Client: My target is a DUF2666 domain-containing protein from the TACK group: MIESIGDETVLFCLGFKIKEEYSAAYVQNVLEGFGDIVVQALDKHFIADTEHARLILLQAFEAFKRGLYVAKKSRVDILLKFLCTKKIETALKDAFPADNVKEFVLAGFGSREKVVEMVKFLESLGAFDEKILEPSREKLEFLIRYHGLSEDEVKNYGVGKILCDKSAAVFSKYYKLKSSASTL

The starting minibinder has 65 residues: MTEAEKFKAWLEERMEIHKKELRAFLRKNYGGMTDEQIEEWVDLMFSLQKSVLKLYKKLWDKDNQ

The predicted pose of the binder on its target:
Amino acid sequence: MIESIGDETVLFCLGFKIKEEYSAAYVQNVLEGFGDIVVQALDKHFIADTEHARLILLQAFEAFKRGLYVAKKSRVDILLKFLCTKKIETALKDAFPADNVKEFVLAGFGSREKVVEMVKFLESLGAFDEKILEPSREKLEFLIRYHGLSEDEVKNYGVGKILCDKSAAVFSKYYKLKSSASTL
Amino acid sequence: MTEAEKFKAWLEERMEIHKKELRAFLRKNYGGMTDEQIEEWVDLMFSLQKSVLKLYKKLWDKDNQ
């Protein structure tokens, strides 16, 4: 959904159904012009539940504040964290919605003012639908296979919690520590 | 404990496991590091997750007041 995380900053994770004449690529390109907002379109199947999305977006926001994102575009770090991978090309291939996919997620963070402007603009291109974000057996089974999750972990903790932990672990080792830079 | 408090506590336990794994990795692959240098890197690497968990708790406390 849309949640305040500071004085002027909100997180958002929105299910969106775009009109047939538009695509996720079109929306993504237009939204890059908004300023003071980081927004990434992604396939709905990579989000297990609301708590998963909230935690991943907090991780992405904290990384953004520290300048600790991998990709040239900070928005792509959102994909990397949802997919628990450092491989940019893989994340884009697997999770960016294809042109014929008309239901997808818009996730990110930005100033309250700019997020309100974004929402109003998006209403001209389609409709928001919270059902797109609903947990489902299909999504959970996909995530279990995609990440190779063990049956025991899933039963004990659930997919969403496991993925929040996995992302934290992957990116704790990623910051391209300056071990080579510190030897320089 | 609330569900958020349980989840936060679980993630804190997971973070300590990951710190232990990172210490072992650094010792094996960067044999010139002192124990002090290793702890500085571990603290740096997990400072982000510590901030995430603080923000997560704030969001939960605000929503469930």

Where does it sit?

Consultant: Its two helices lie across a mostly helical site. Helix 1 meets the target around K161 and D165, while helix 2 follows target E51 through R66, covering leucines between charged residues. All structures and binding effects here are computed predictions, not laboratory measurements. Each design adds mutations to the parent sequence, meaning the best one so far.

Client: What happens with W10N and Y30T?

Consultant: Binder W10, in helix 1, rests against target Y157, K161 and D165; Y30, in the loop, has no stable contact. The pair is predicted to be very damaging, and no reliable complex emerges. Asparagine probably cannot cover the surface that the large ring does, though Y30T may contribute.

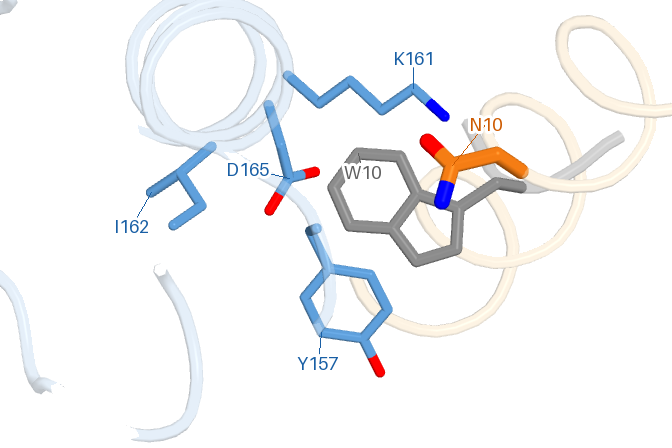
W10N is overlaid on the parent pose near target Y157, K161 and D165, with the old side chain gray, the new one orange and target residues blue. Throughout, dashed lines are the polar contacts of just the one model drawn; some don't hold up in repeat predictions, and the text doesn't count them.

Client: And E21W with Q49N?

Consultant: Binder E21 grazes target K173 from helix 1, and Q49 touches target A168 from helix 2. This design is far less likely to bind, by the model, and its placement is uncertain. Either added bulk at the edge or the shorter amide could be responsible.

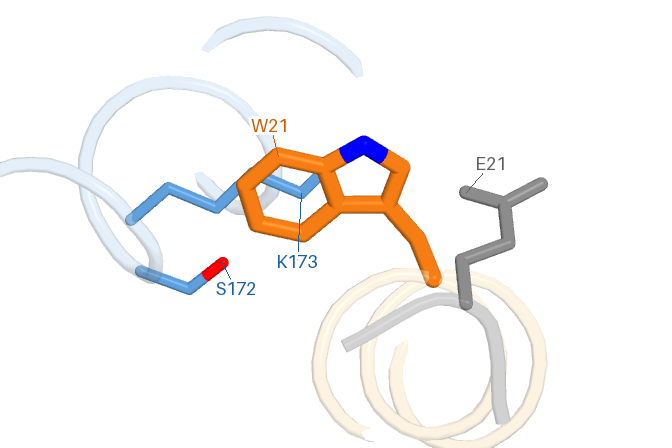
E21W is overlaid on the parent pose near target S172 and K173.

Client: What about W10V and S47Y?

Consultant: Binder W10 covers target Y157, K161 and D165, while S47, in helix 2, only brushes target R66. Binding is predicted to diminish sharply, with no dependable pose. Valine is hydrophobic but small, so ring size may matter, although the new tyrosine could also interfere.

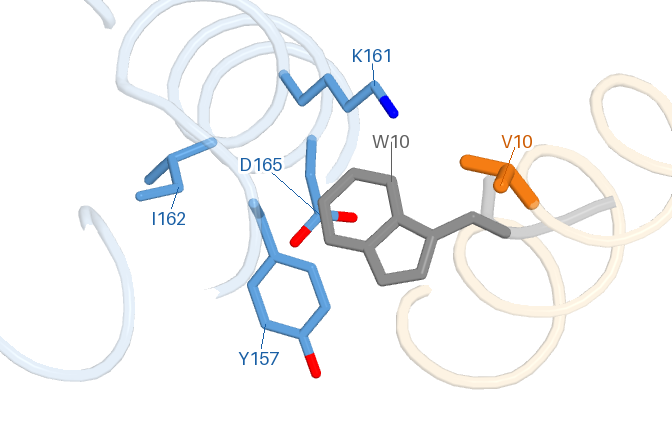
W10V is overlaid on the parent pose near target Y157, K161 and D165.

Client: How do F7Y and Y56N fare?

Consultant: In helix 1, F7 lies against target L55 and K161. In helix 2, Y56 hydrogen-bonds to target E51 and contacts target R54, L55 and L58. The predicted damage is severe, leaving no convincing complex. Asparagine probably cannot match tyrosine's reach and packing, while F7Y adds a hydroxyl that may be costly to bury.

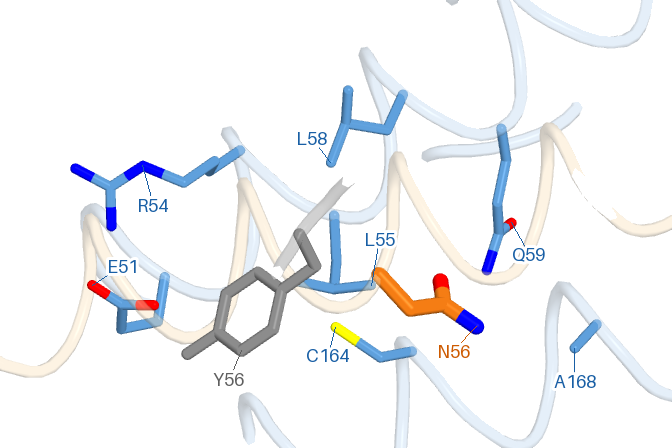
Y56N is overlaid on the parent pose near target E51, R54, L55 and L58.

Client: What do K28E and K62R do?

Consultant: Binder K28, in helix 1, has no lasting contact, and K62, late in helix 2, skims target S4. The pair is predicted to be advantageous, and both mutations enter the parent sequence. R62 hydrogen-bonds to the backbone of target S4, while E28 stays unengaged. Binder E3 gains a salt bridge to target K161, and binder L22 and F25 reach target S172 and K173, respectively, though F7, F46 and Q49 lose some packing. Arginine's longer reach may secure the helix end, but its effect is not isolated.

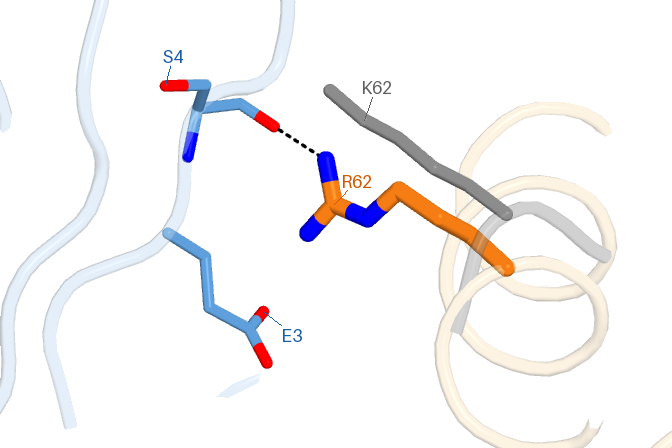
K62R is shown beside target E3 and S4.

Client: How about W10H with L48Y?

Consultant: Binder W10 still meets target Y157, K161 and D165; L48, in helix 2, nestles among target E62, A63, R66 and Y175. By the model, binding becomes much less likely, and the arrangement is unresolved. Histidine may be too small and polar for the first site, or tyrosine too bulky for the second.

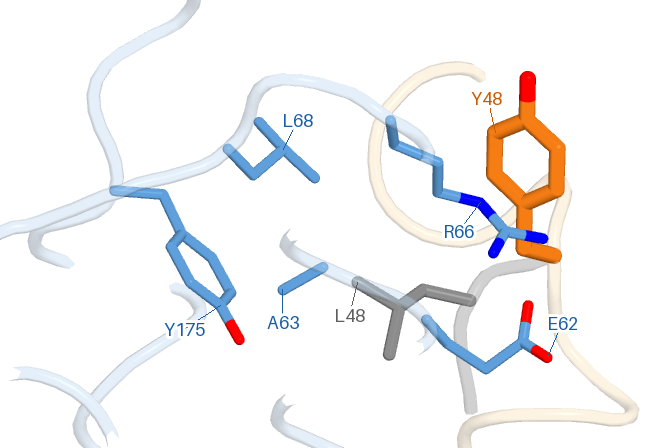
L48Y is overlaid on the parent pose near target E62, A63, R66 and Y175.

Client: And R14I with R62W?

Consultant: Binder R14, in helix 1, forms a salt bridge with target D165, and R62 bonds to the backbone of target S4. Replacing both is predicted to be highly damaging, with no trustworthy pose. Hydrophobic side chains presumably cannot reproduce these polar interactions.

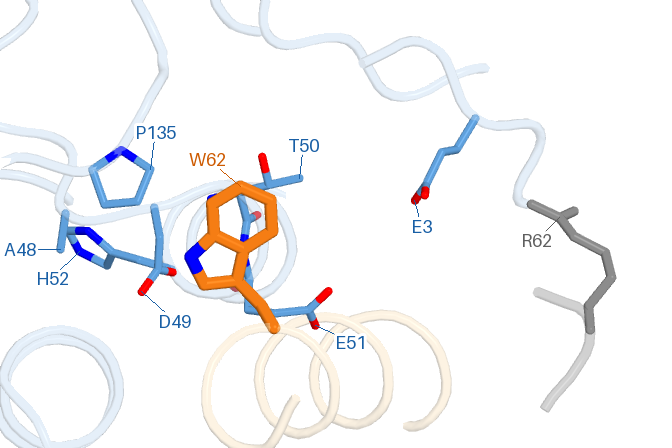
R62W is overlaid on the parent pose near target E3, D49, T50 and E51.

Client: What follows from L22R and S51V?

Consultant: From helix 1, L22 leans on target S172 and K173. From helix 2, S51 touches target E62 and hydrogen-bonds to target R66. Predicted binding falls steeply, and the binder has no clear placement. Arginine may be repelled by target K173, and valine lacks the hydroxyl for serine's bond.

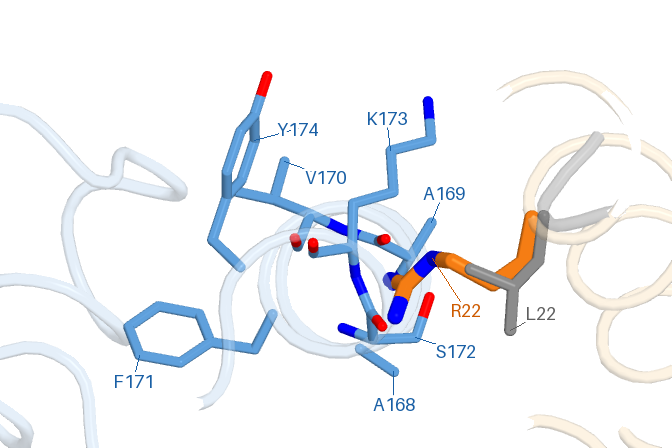
L22R is overlaid on the parent pose near target A169, S172 and K173.

Client: What about L55I and R62G?

Consultant: Binder L55, in helix 2, contacts target L58 and E62, while R62 holds the backbone of target S4. This design is much less likely to bind, by the model. I55 keeps both partners, but G62 has none. Binder Q49 regains target A168, yet binder L59 leaves target L58, and salt bridges to target K161 and R54 disappear. Glycine may loosen the helix end, though isoleucine could share the blame.

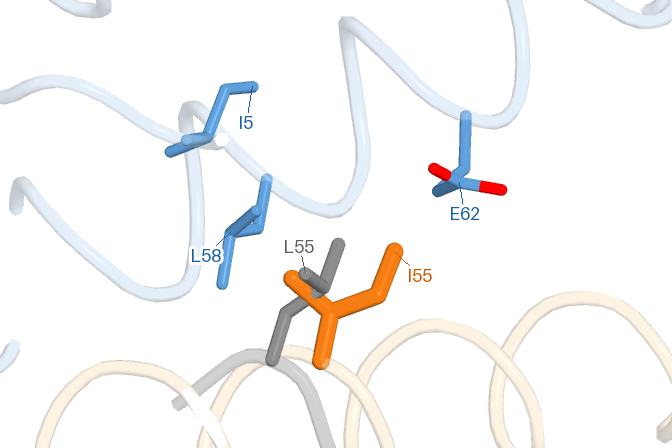
L55I is shown with target I5, L58 and E62.

Client: How do L11R and Y30H fare?

Consultant: Binder L11, in helix 1, lies against target D165, and Y30 has no regular partner on the target. These mutations are predicted to boost binding, and both join the parent sequence. R11 keeps the packing and adds a salt bridge to target D165; H30 remains uninvolved. Binder Y56 regains target L58, while binder E3 loses its bridge to target K161. A positive charge plausibly suits the aspartate better than leucine does, although Y30H may also help.

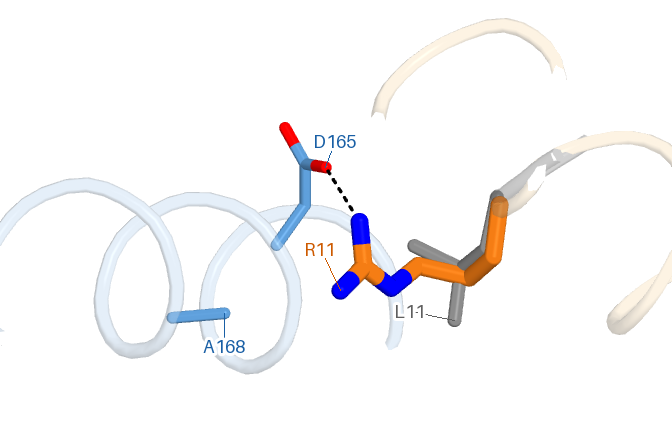
L11R is shown with target D165 and A168.

Client: And S47D with L48V?

Consultant: Binder S47 lightly touches target R66, and L48 fills the space among target E62, A63, R66 and Y175. The combination is predicted to be strongly damaging. D47 forms a salt bridge with target R66, but V48 retains only target E62. Binder F46 and Q49 gain contacts, while W10, L22 and F25 lose some. Valine seems too short for this pocket, but the aspartate may carry its own cost.

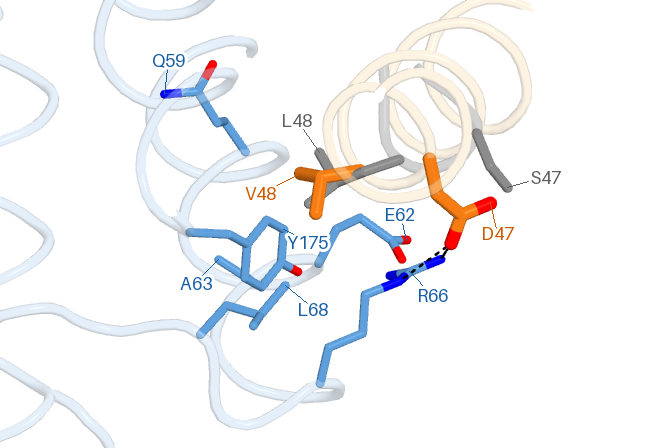
L48V and S47D are shown with target E62, A63, R66 and Y175.

Client: What do L55V and L59P do?

Consultant: Both binder leucines touch target L58 from helix 2, and L59 also reaches target I5. The model makes binding far less likely and offers no reliable complex. Proline probably disrupts the helix, and valine is also a poorer helix former than leucine.

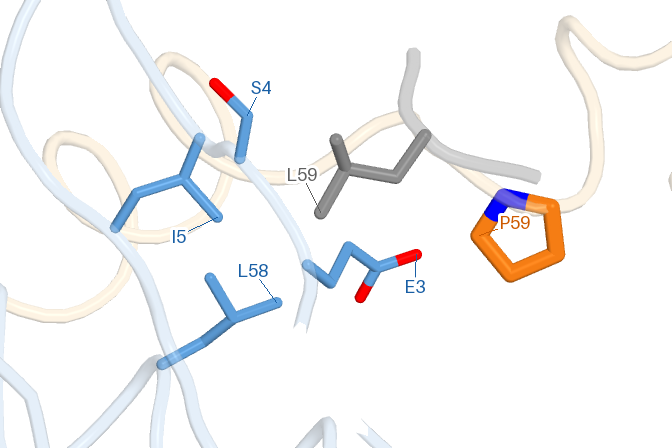
L59P is overlaid on the parent pose near target I5 and L58.

Client: What if S47D comes with I38V?

Consultant: Binder I38, in helix 2, has no persistent target contact, while S47 sits at the fringe of target R66. A large loss of binding is predicted. V38 stays off the target, D47 again bridges to target R66, and binder E21 pairs with target K173. However, binder H18, W41 and Y56 lose packing against target D165, Y175 and L58, respectively. Aspartate may destabilize the helix, or valine may weaken the binder's core. New salt bridges do not guarantee an improvement.

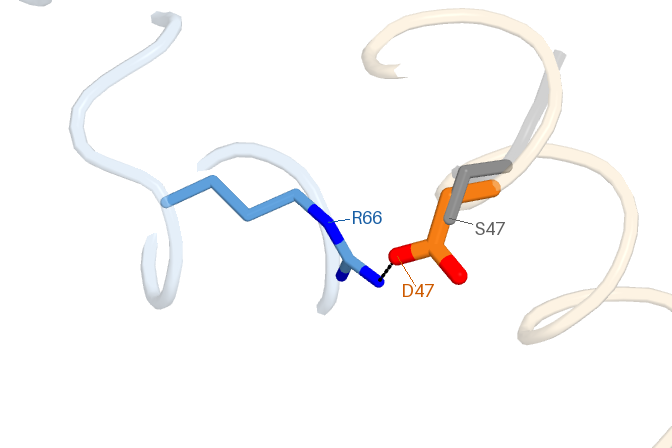
S47D is shown beside target R66.

Client: How about L48N and Y56L?

Consultant: Binder L48 occupies the pocket by target A63 and Y175; Y56 bonds to target E51 and covers target R54, L55 and L58. The pair is predicted to diminish binding greatly, and the pose is uncertain. Asparagine may be too polar for the pocket, and leucine cannot supply tyrosine's hydrogen bond.

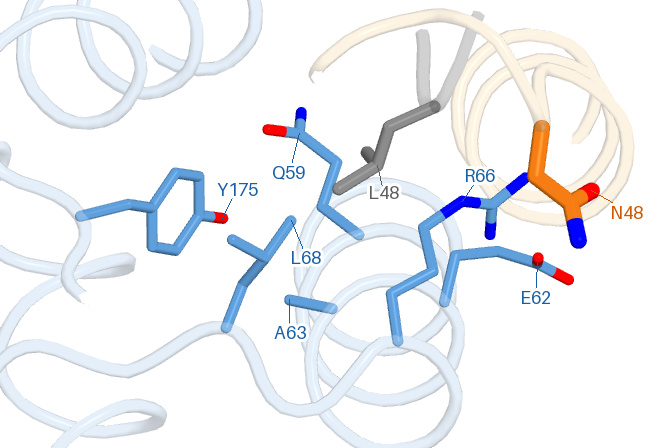
L48N is overlaid on the parent pose near target E62, A63, R66 and Y175.

Client: And M15W with W41Y?

Consultant: Binder M15, in helix 1, makes no stable target contact. W41, in helix 2, now bonds to the backbone of target S172 and rests on target Y175. These mutations are predicted to be very damaging. Y41 keeps the bond but loses the packing, W15 finds no partner, and binder R11 separates from target D165. The smaller ring may cover too little, or bulky W15 may displace R11, one helical turn away.

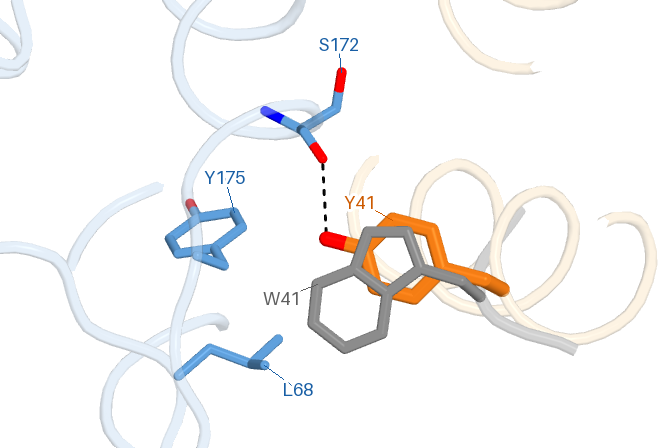
W41Y is shown with target L68, S172 and Y175.

Client: What happens with R14S and Y56V?

Consultant: Binder R14 pairs with target D165, and Y56 spans target E51, R54, L55 and L58. Binding is far less likely, by the model, with no credible placement. Both replacements are short, so each helix probably loses an anchor.

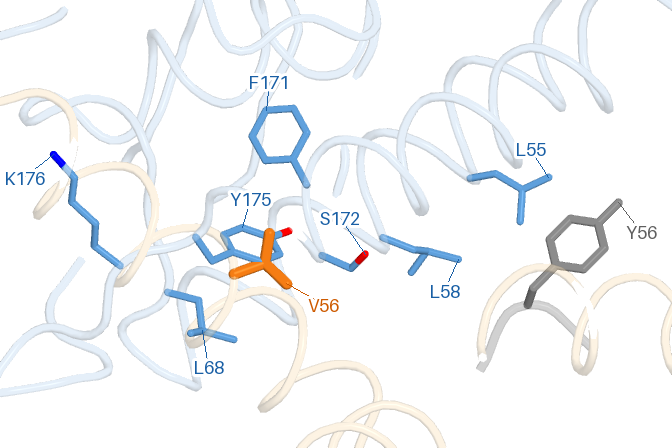
Y56V is overlaid on the parent pose, with target L55, L58, F171 and Y175 drawn.

Client: What about R14M and L48M?

Consultant: Binder R14 supplies a salt bridge to target D165, and L48 fits among target E62, A63, R66 and Y175. The predicted effect is heavily damaging, and no dependable complex forms. Methionine is long and hydrophobic, but the missing charge of arginine or branched shape of leucine may matter more.

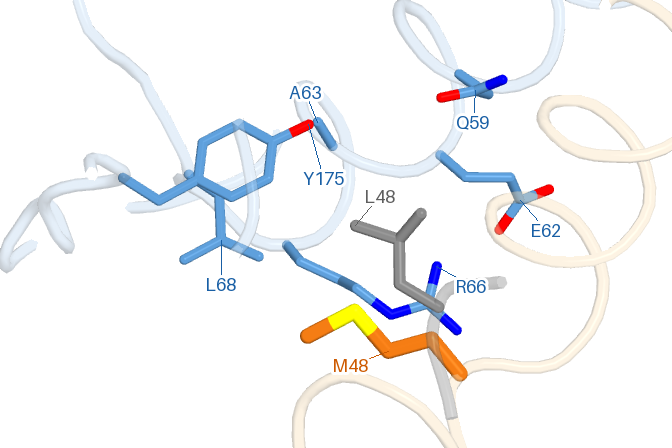
L48M is overlaid on the parent pose near target E62, A63, R66 and Y175.

Client: How do F7Y and L48P fare?

Consultant: Binder F7 touches target L55 and K161, and L48 sits in its pocket by target A63 and Y175. Binding is predicted to drop sharply, without a reliable pose. Proline in the middle of helix 2 is a likely cause, though the effect of F7Y cannot be separated.

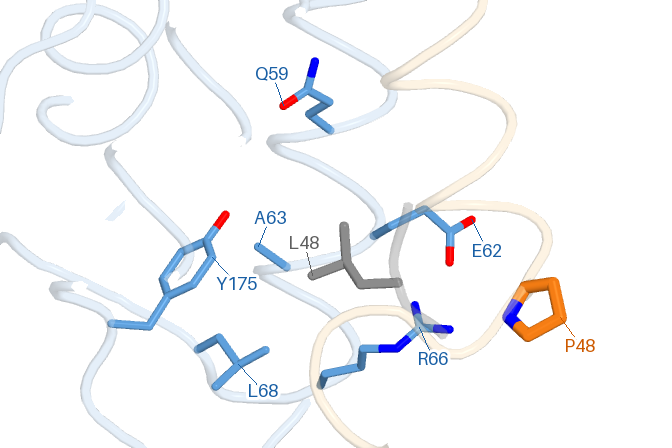
L48P is overlaid on the parent pose near target E62, A63, R66 and Y175.

Client: Which design is best overall?

Consultant: The one carrying L11R, K28E, Y30H and K62R. Its complex is confidently predicted, and by the model it is far more likely to bind than the start. Its sequence is: MTEAEKFKAWREERMEIHKKELRAFLRENHGGMTDEQIEEWVDLMFSLQKSVLKLYKKLWDRDNQ

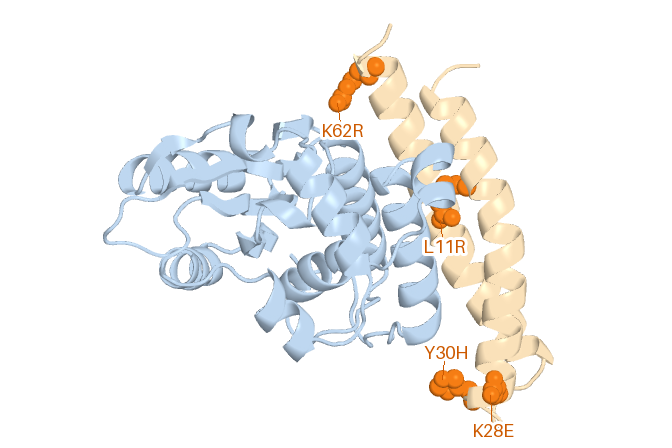
The final complex shows the target in pale blue and the binder in pale orange, with side chains that differ from the start as orange spheres.

Client: So what does this target want from a binder?

Consultant: On helix 1, the predictions favor arginines at 11 and 14 around target D165, joined by a hydrogen bond from binder H18. Binder F7 and W10 provide aromatic cover near target K161, while L22 and F25 give hydrophobic packing near target K173.

On helix 2, they favor tryptophan at 41 against target S172 and Y175, leucine in the pocket at 48, and a small hydroxyl at 51 for target R66. Binder V52, L55 and L59 make a hydrophobic stripe over target L58. Tyrosine at 56 combines packing with a bond to target E51, and arginine at 62 reaches the backbone of target S4.

The predictions disfavor designs that shrink the aromatic anchors, remove the charge at 14 or 62, replace L48, or put aspartate at 47. The same goes for introducing proline or glycine into helix 2. Because the mutations all come in pairs, each preference at a single position remains an inference.